The target is an SRPBCC domain-containing protein from Corynebacterium, possibly shown here as a single domain of a longer chain. Proteins of this superfamily typically fold around a deep, largely hydrophobic pocket.

Target sequence: MGKLVGMTREKRGQISANVLSIPTIFDHPRDHVWKFVTTSETLVTFYGSFSGDPASGEVTLIMVEAPDNPGTAVINRCVAPELLDVTLSDGEGNPWSLILKLEALDDDHTRVEFIQDIAGFETMAADVGAGWEFYIDRWVAAMAGEDVEKIAWEDYAPLAQQYEPEVNGSPS

The site mixes oily and acidic surface. Its helices supply T123, M124, D127, W132, F134, Y135, E149, W153, E154 and E164. Strands add M63, D90 and W96, and loops add E65, A66, P67, D68 and N69.

The binder is a 67-residue minibinder, and it is the first template.

Starting binder: RIIYENKDVSIPAPFLFFLFNLDDDDGVVLKEITLLVYFREDGKSRRRRARATFFKKDGELYVRVER

Predicted structure:
Amino acid sequence: MGKLVGMTREKRGQISANVLSIPTIFDHPRDHVWKFVTTSETLVTFYGSFSGDPASGEVTLIMVEAPDNPGTAVINRCVAPELLDVTLSDGEGNPWSLILKLEALDDDHTRVEFIQDIAGFETMAADVGAGWEFYIDRWVAAMAGEDVEKIAWEDYAPLAQQYEPEVNGSPS
Amino acid sequence: RIIYENKDVSIPAPFLFFLFNLDDDDGVVLKEITLLVYFREDGKSRRRRARATFFKKDGELYVRVER
Repeated sequence: MGKLVGMTREKRGQISANVLSIPTIFDHPRDHVWKFVTTSETLVTFYGSFSGDPASGEVTLIMVEAPDNPGTAVINRCVAPELLDVTLSDGEGNPWSLILKLEALDDDHTRVEFIQDIAGFETMAADVGAGWEFYIDRWVAAMAGEDVEKIAWEDYAPLAQQYEPEVNGSPS
Repeated sequence: RIIYENKDVSIPAPFLFFLFNLDDDDGVVLKEITLLVYFREDGKSRRRRARATFFKKDGELYVRVER
């Protein structure tokens, strides 16, 4: 989880070539990490719930922080337990392409790579990076049986300042 | 960066995939939505549901949050 209290948090992710990538190590077997993020009843503990049949290729997503605004998750590719490729949209706006890749490091540890194409919304990409680190750390806390509500957004909001120089892809 | 008209307010951005057409003209309301907003009051962060209006101005993305 990194430094949490009394210290400035350092970002884990990077934006390069219009791709946001956030690596995270989970202290759980890959099958467990996969099931936690692909099961509505566990996903809702940190991000949102979904309904519908994933085998149809799409589900309705309702996020915990915007419950009056259902969206659609189109499942572009799912290779359990290692790859989930989805497109999020509300049918009106710019769809978001998200990829989760899970790699088993050993029987009890999983590396998760969160990947998002930020082309077309560079103006908010730094805020998006900070926000995903916040929700990914909520995922880690939820799996550990910890109180997700003790993850404080105020510790993550400043990460946008660390992402911002990377958004324009400038080597300087 | 999202620019807040309100002081001491912030929103986790991953819920914002419904911001339509970030290339719209300046002054155009892109989206009006009720979501959880984080307010900094007396040095503490508090969150509550609030109405937020996202709009474009001078090429930048702005948000105005109502109480």

In its modelled pose, binder R1 forms salt bridges with target D127 and E164, and a backbone-to-backbone hydrogen bond with T123. Loop residues I2, P12, P14 and F17 cover mostly hydrophobic or aromatic surface. On the strands, L36 pairs with E65 through the backbone, Y38 reaches E65 and W153, and R40, R47 and R49 face E154, E149 and D68.

Everything below, structures and outcomes alike, is computed by a structural model: likely, perhaps, but not verified by experiment.

Round 1: I2K + P14L + F17K + R49I

Three mutations fall in binder loops and one, R49I, on the second strand. What happens to predicted binding when all four are made together?

Prediction: the variant is much less likely to bind, by the model, so the template stays. In the template, I2 touches M124 and D127, P14 sits against G131, W132 and Y135, F17 covers M63 and W96, and R49 forms a salt bridge with D68. The variant has no reliable pose, so its new contacts can't be read. One likely factor is that R49I removes the charge facing D68, but the four effects can't be separated.

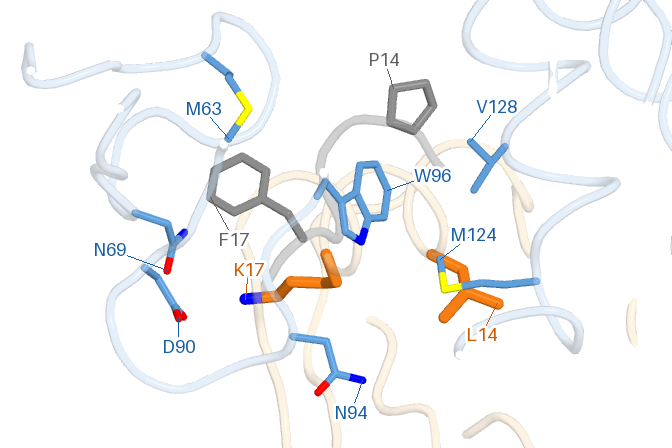
Binder mutations F17K and P14L, with the old side chains gray, the new ones orange and target residues including M63, W96 and M124 blue; the variant is laid onto the earlier pose. Throughout, dashed lines are the polar contacts of just the one model drawn; some don't hold up in repeat predictions, and the text doesn't count them.

Round 2: F20V + N21D

Both mutations lie in a binder loop, one shrinking an aromatic side chain and the other adding a negative charge. Does the pair matter?

Prediction: the pair is predicted to be neutral, and the template is unchanged. V20 still rests on target G93, as F20 did, and residue 21 makes only slight contact with N94 either way. Little changes at the interface, which fits the result.

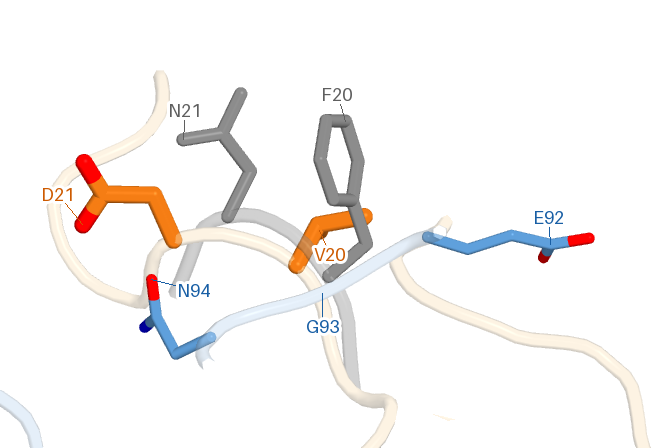
Binder mutations F20V and N21D beside target E92, G93 and N94.

Round 3: R1E + L36K

R1E reverses a charge at the start of the binder, while L36K puts a charge on its first strand. How does the pair fare?

Prediction: it is inferior by the score, and by a wide margin; the template stays. R1 had salt bridges with D127 and E164, and L36 lay against E65 while pairing with it through the backbone. No trustworthy pose emerges for the variant. A glutamate at position 1 would probably be repelled by those two acids, though L36K may share the blame.

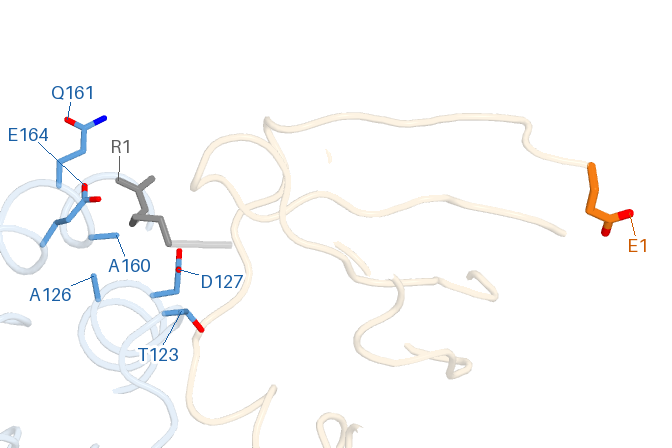
Binder mutation R1E among target T123, A126, D127, A160, Q161 and E164, with the variant laid onto the earlier pose.

Round 4: R1K + I2N

Here R1K keeps the positive charge, while I2N swaps an oily side chain for a polar one. Is that gentler on the binder's first loop?

Prediction: the variant comes out far behind in the prediction, and the template is kept. K1 now only grazes E164, losing the salt bridges and the bond with T123, and N2 has no lasting contact in place of M124 and D127. Elsewhere Y38 gains E65 and F134, and R40 gains a salt bridge with D155, but R49 leaves P67. Positive charge alone seems not to hold this corner, though the two mutations are not separated.

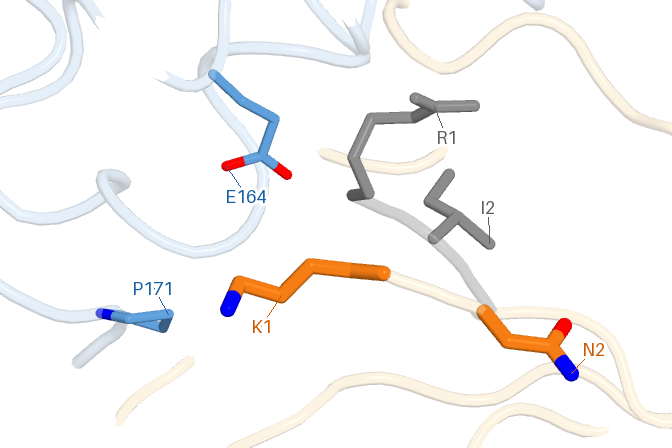
Binder mutations R1K and I2N near target E164 and P171, with the old binder laid onto the new pose.

Round 5: L35V

This single mutation trims a hydrophobic side chain on the binder's first strand. Does the smaller residue help or hurt?

Prediction: L35V is predicted to be beneficial, and it becomes the new template. V35 keeps its contact with A66. Nearby, Y38 now also touches E65, F39 makes a backbone hydrogen bond to E154, and R40 touches E154; R49 loses P67. Valine is smaller but still hydrophobic, which may suit the small A66 while letting the strand settle.

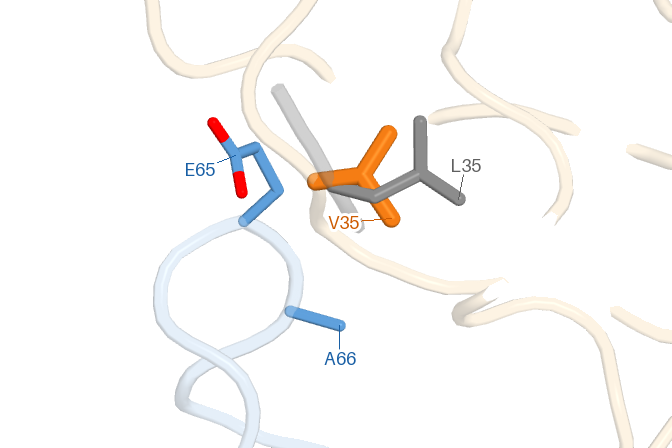
Binder mutation L35V beside target E65 and A66.

Round 6: I11V + L22D

Both mutations are in binder loops; the first is conservative, the second turns an oily residue acidic. What does the model make of them?

Prediction: about as likely to bind as before, so the template carries on. Residue 11 lightly meets W153 before and after, and residue 22 has no lasting target contact in either version. F17 gains a contact with D90 and L19 one with M124. With so little at stake at either position, a neutral result is unsurprising.

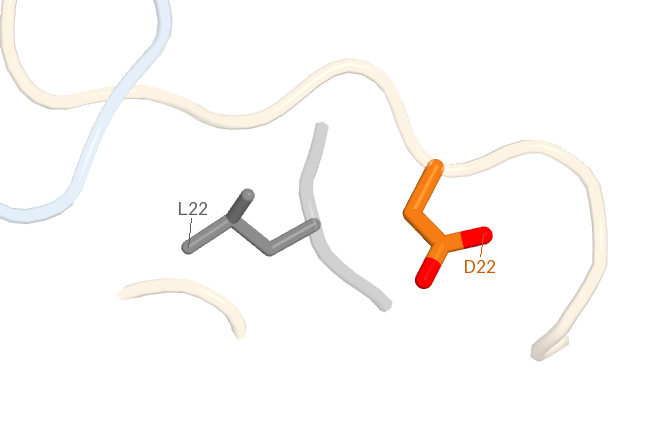
Binder mutation L22D, with the old binder laid onto the new pose and no target residue close enough to be drawn.

Round 7: R1K + L22V

R1K returns, this time beside a loop mutation that merely shortens a hydrophobic side chain. Does the new company change its fate?

Prediction: no, this is a much poorer predicted binder, and the template stands. K1 keeps the backbone pairing with T123 and gains a backbone hydrogen bond to D127, but its salt bridges with D127 and E164 disappear, as does its contact with A160. V22 picks up M124. P12 loses Y135, A13 loses V128 and Y38 loses its hydrogen bond to E65. Losing the salt bridges is a plausible cause, but L22V was not tested apart.

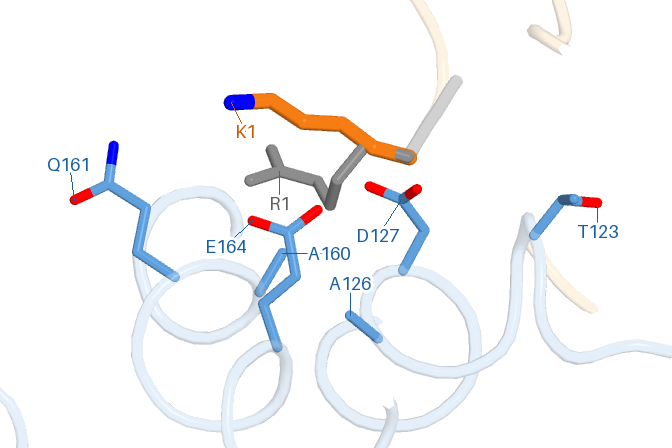
Binder mutation R1K among target T123, A126, D127, A160, Q161 and E164.

Round 8: Y38W

One aromatic residue replaces another on the binder's first strand. Is tryptophan an acceptable stand-in for tyrosine?

Prediction: Y38W is predicted to be strongly deleterious, and the template is retained. Y38 hydrogen-bonds to E65 and touches E65, F134 and W153. W38 keeps W153 and adds A152, but loses the rest. R40 trades its salt bridge with D155 for one with E154, F39 loses its bond to E154, and I2 leaves D127. The bulkier tryptophan, which lacks tyrosine's hydroxyl, probably fits this spot less well.

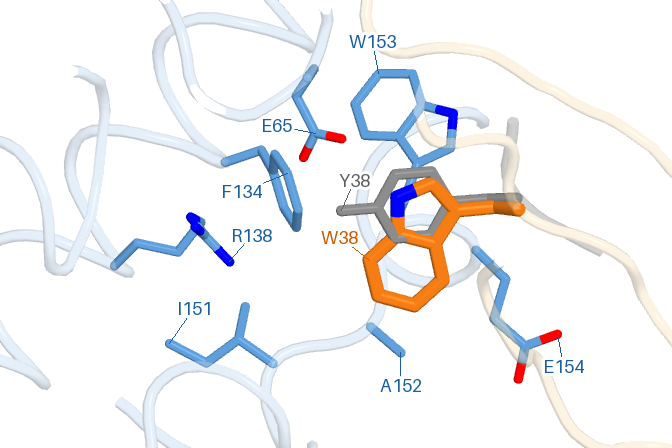
Binder mutation Y38W near target E65, F134, A152, W153 and E154.

Round 9: R1Q + P12W + P14H + R47H

Three loop mutations join one on the second strand, with two arginines replaced. Can the binder absorb all this?

Prediction: by the score, the variant is far inferior to the template, which remains in place. Before the change, R1 bridges D127 and E164, P12 meets F134, Y135 and W153, P14 meets G131, W132 and Y135, and R47 bridges E149. The model can't place the variant dependably. Neutral glutamine cannot replace R1's salt bridges, a likely cost, but no single mutation can be held responsible.

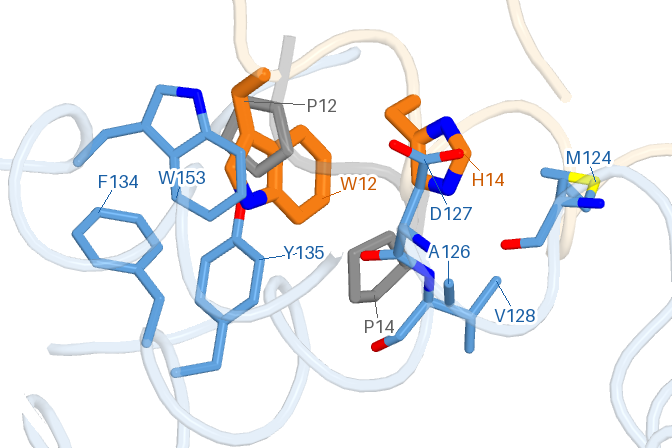
Binder mutations P12W and P14H near target D127, V128, F134, Y135 and W153, with the variant laid onto the earlier pose.

Round 10: R47E + R49A

Both mutations remove positive charge from the binder's second strand, and one reverses it. What follows?

Prediction: binding is much less likely, by the model, and the template does not change. R47's salt bridge with E149 becomes a meeting of two like charges, and A49 no longer reaches D68. K31 gains a salt bridge with E92, but R1 loses the one with E164 and I2 loses D127. Repulsion between E47 and E149 probably contributes; how much A49 adds is unknown.

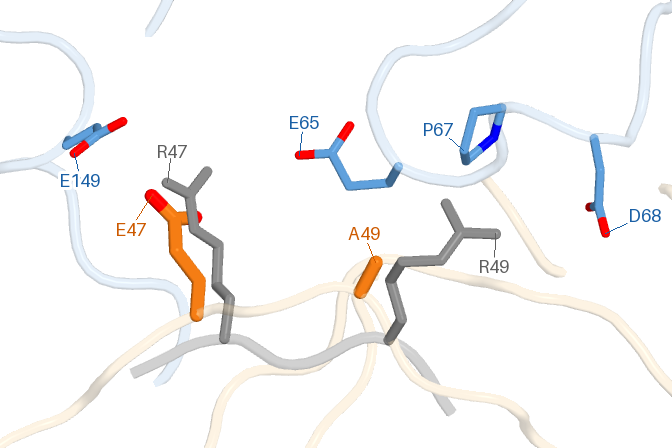
Binder mutations R47E and R49A near target E65, P67, D68 and E149.

Round 11: E32S

This strand mutation removes a negative charge from a binder residue with no lasting target contact. Should it be harmless?

Prediction: it is not; E32S comes out behind in the prediction, and the template holds. S32 touches nothing on the target either, so any effect is indirect. F39 loses its backbone bond to E154, and R40 loses both its contact with E154 and its salt bridge with D155, while F20 gains a backbone pairing with N94. Why a change at position 32 would cause this, the contacts don't say.

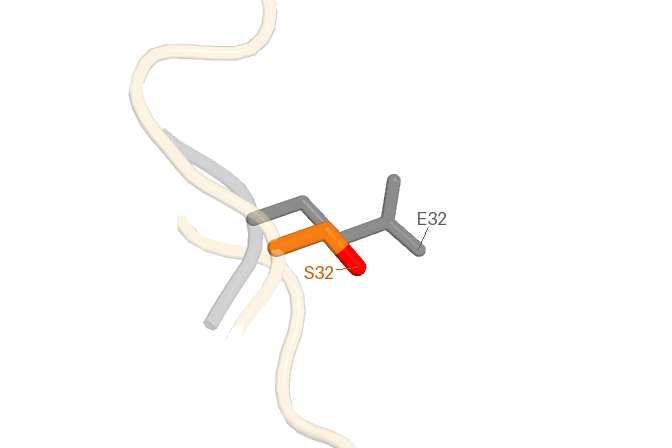
Binder mutation E32S, with no target residue close enough to be drawn.

Round 12: F17Y + L22I

F17Y adds a hydroxyl to a loop aromatic, and L22I reshapes a nearby hydrophobic residue. Are such mild mutations tolerated?

Prediction: the pair gives a poorer predicted binder, so the template stays. F17 touches M63, L88 and W96; Y17 keeps M63 but shifts to E65 and A66. I22 gains M124 and L19 gains D90, while I2 loses D127 and A13 loses D127 and V128. Tyrosine's extra polarity may favor the move away from L88 and W96, though L22I could also play a part.

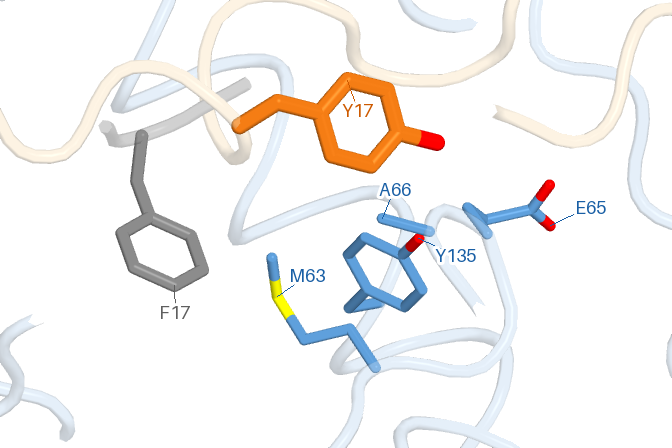
Binder mutation F17Y near target M63, E65, A66 and Y135, with the old binder laid onto the new pose.

Round 13: P12L

A single loop mutation replaces proline with a larger hydrophobic residue. Does more oily surface help?

Prediction: P12L is a much poorer predicted binder, and the template is kept. Yet L12 still touches F134, Y135 and W153, and adds E65. K31 gains a salt bridge with E92, R49 regains P67, and only I2's contact with D127 is lost. These contacts don't explain so large a drop.

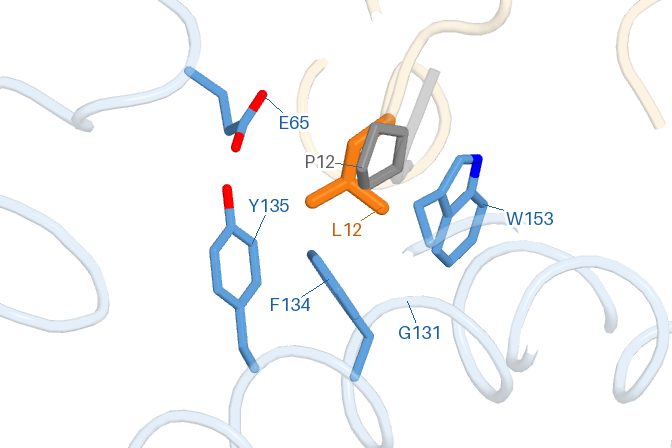
Binder mutation P12L near target E65, G131, F134, Y135 and W153.

Round 14: F17P + T34N

F17P removes an aromatic ring from a binder loop, and T34N exchanges one polar residue for another on the first strand. Which way does the balance tip?

Prediction: the variant is superior by the score and becomes the new template. P17 leaves M63 and L88 but keeps W96 and adds F121 and M124. N34 hydrogen-bonds to D68, and its backbone bonds to N69, where T34 made only light contact. F18 takes up L88 and W96, L19 gains D90, and A13 loses V128. Asparagine's polar side chain suits D68, but the gain can't be divided between the two mutations.

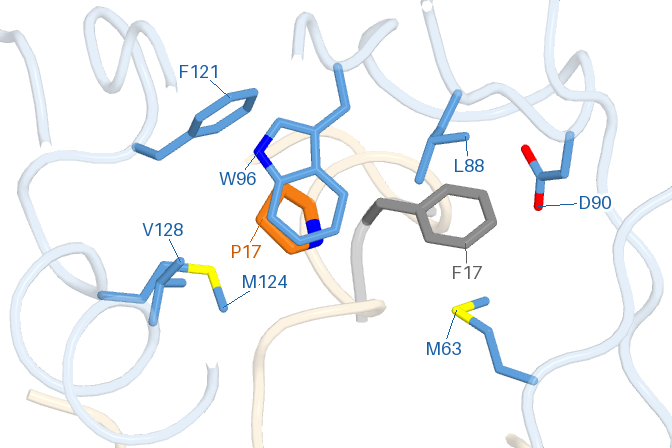
Binder mutation F17P near target M63, L88, W96, F121 and M124.

Round 15: P14N + L22M

Two loop mutations are made: a proline becomes polar, and a leucine becomes methionine. Is there a net effect?

Prediction: none to speak of; the variant is about level with the template, which continues. N14 holds the same three neighbors as P14: G131, W132 and Y135. M22 gives up F121 for light touches on N94 and G120. The preserved contacts at position 14 fit a neutral outcome.

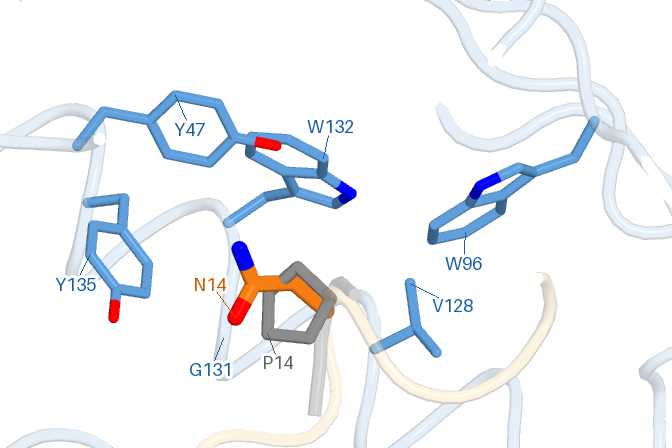
Binder mutation P14N near target W96, V128, G131, W132 and Y135.

Round 16: P12R + P14A + I33F + N34T

Two loop prolines and two strand residues change, with N34T undoing an earlier mutation. How does the combination score?

Prediction: it is far less likely to bind, by the model, and the template survives. Beforehand, P12 touches F134, Y135 and W153, P14 touches G131, W132 and Y135, I33 rests on N69, and N34 bonds to D68 and N69. The variant yields no pose worth interpreting. A charged arginine is probably a poor match for the aromatic group around position 12, but the other three mutations may matter as well.

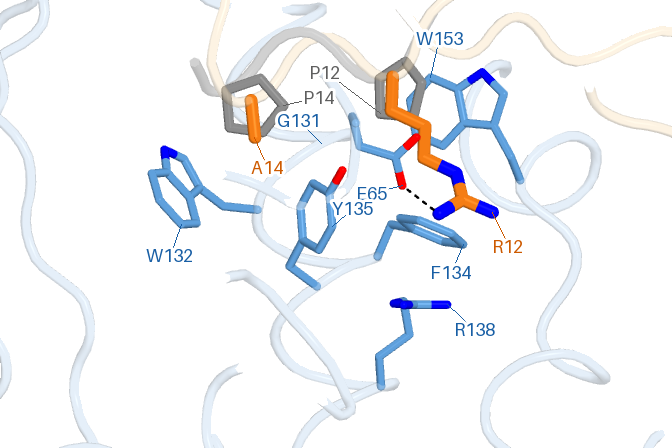
Binder mutations P12R and P14A near target G131, W132, F134, Y135 and W153.

Round 17: K7P + L19P + L22E + L36N

Three loop mutations accompany one on the first strand, where leucine becomes asparagine. Do they help together?

Prediction: they do; the combination is more likely to bind, by the model, and becomes the new template. N36 keeps the backbone pairing with E65, and its side chain adds hydrogen bonds to E65 and to the backbone of V64. Position 7 has no lasting contact before or after, P19 trades D90 for light touches on N94 and G120, and E22 gives up F121. P12 gains E65 and a backbone hydrogen bond to Y135, and F18 gains M124, while I2 loses M124 and A13 loses D127. N36's new bonds are a plausible source of the gain, but it was not tested alone.

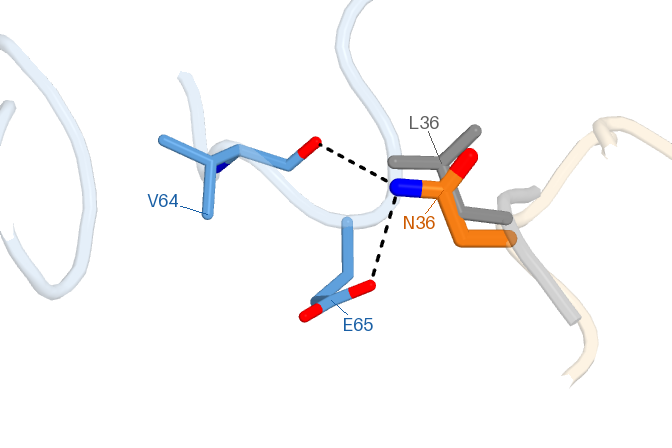
Binder mutation L36N beside target V64 and E65.

Round 18: P12L + N34T + V35L + N36L

P12L is tried again, and three strand residues revert to their starting identities. What does the model say?

Prediction: the variant falls far behind, and the template keeps its place. L12 touches E65, G131, F134, Y135 and W153, but the backbone bond to Y135 is gone. T34 regains a backbone bond to N69, L35 moves from E65 to A66, and L36 loses the side-chain bonds to E65 and V64. F39 and R40 also lose E154, and R40 loses D155. Leucine's nonpolar side chain cannot replace N36's hydrogen bonds, but P12L had already scored poorly alone, so the blame is shared.

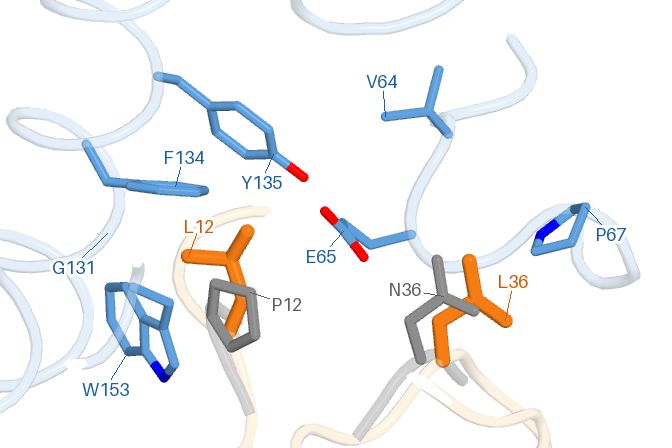
Binder mutations P12L and N36L near target V64, E65, F134, Y135 and W153.

The best design overall is therefore the template from round 17, which carries L35V, F17P, T34N, K7P, L19P, L22E and L36N. It is predicted to be a far better binder than the starting design.

Final binder: RIIYENPDVSIPAPFLPFPFNEDDDDGVVLKEINVNVYFREDGKSRRRRARATFFKKDGELYVRVER

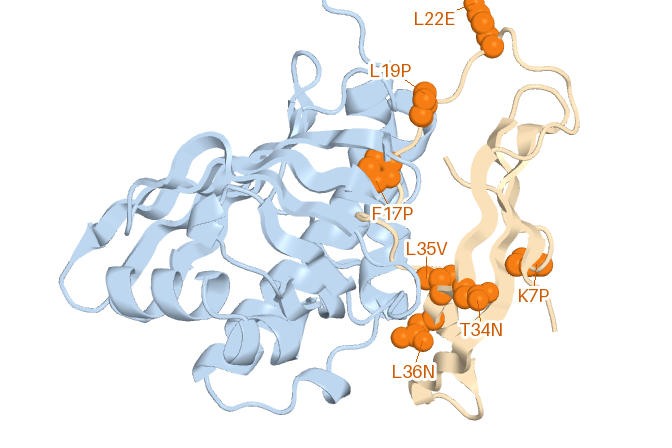
The whole final complex, with the target pale blue, the binder pale orange and the side chains that differ from the start shown as orange spheres.

What this target wants from a binder

The predictions favor positive charge set against the target's acids. R1 faces D127 and E164, and all four variants that changed it, to glutamate, glutamine or twice to lysine, fell far behind. Each carried other mutations, so the case for arginine is strong but not isolated. R47 opposite E149 and R49 opposite D68 follow the same pattern, again only in combinations. Avoid acidic side chains at these positions.

On the first strand, the clearest evidence concerns single mutations. Tyrosine is favored at position 38, where it reaches E65 and W153, and tryptophan is not. Valine is favored over leucine at position 35. Asparagine at position 36 can bond to E65 and the backbone of V64, and it arrived in a successful group. Asparagine at position 34 did too, but its bond to D68 does not persist in the final pose, so its value is less certain.

In the loops, keep P12 beside F134 and W153: leucine there was costly even alone, for reasons the contacts leave open. P14 appears to tolerate asparagine, while leucine, histidine and alanine appeared only in failing groups. At position 17, proline near W96 and F121 came with a gain, whereas lysine and tyrosine came with losses. I2 is best left hydrophobic, since both polar replacements sat in much poorer variants.

Position 22 is permissive, even to acid, and offers room for change. Lack of contact does not guarantee freedom, however: E32 touches nothing on the target, yet replacing it with serine is still predicted to hurt.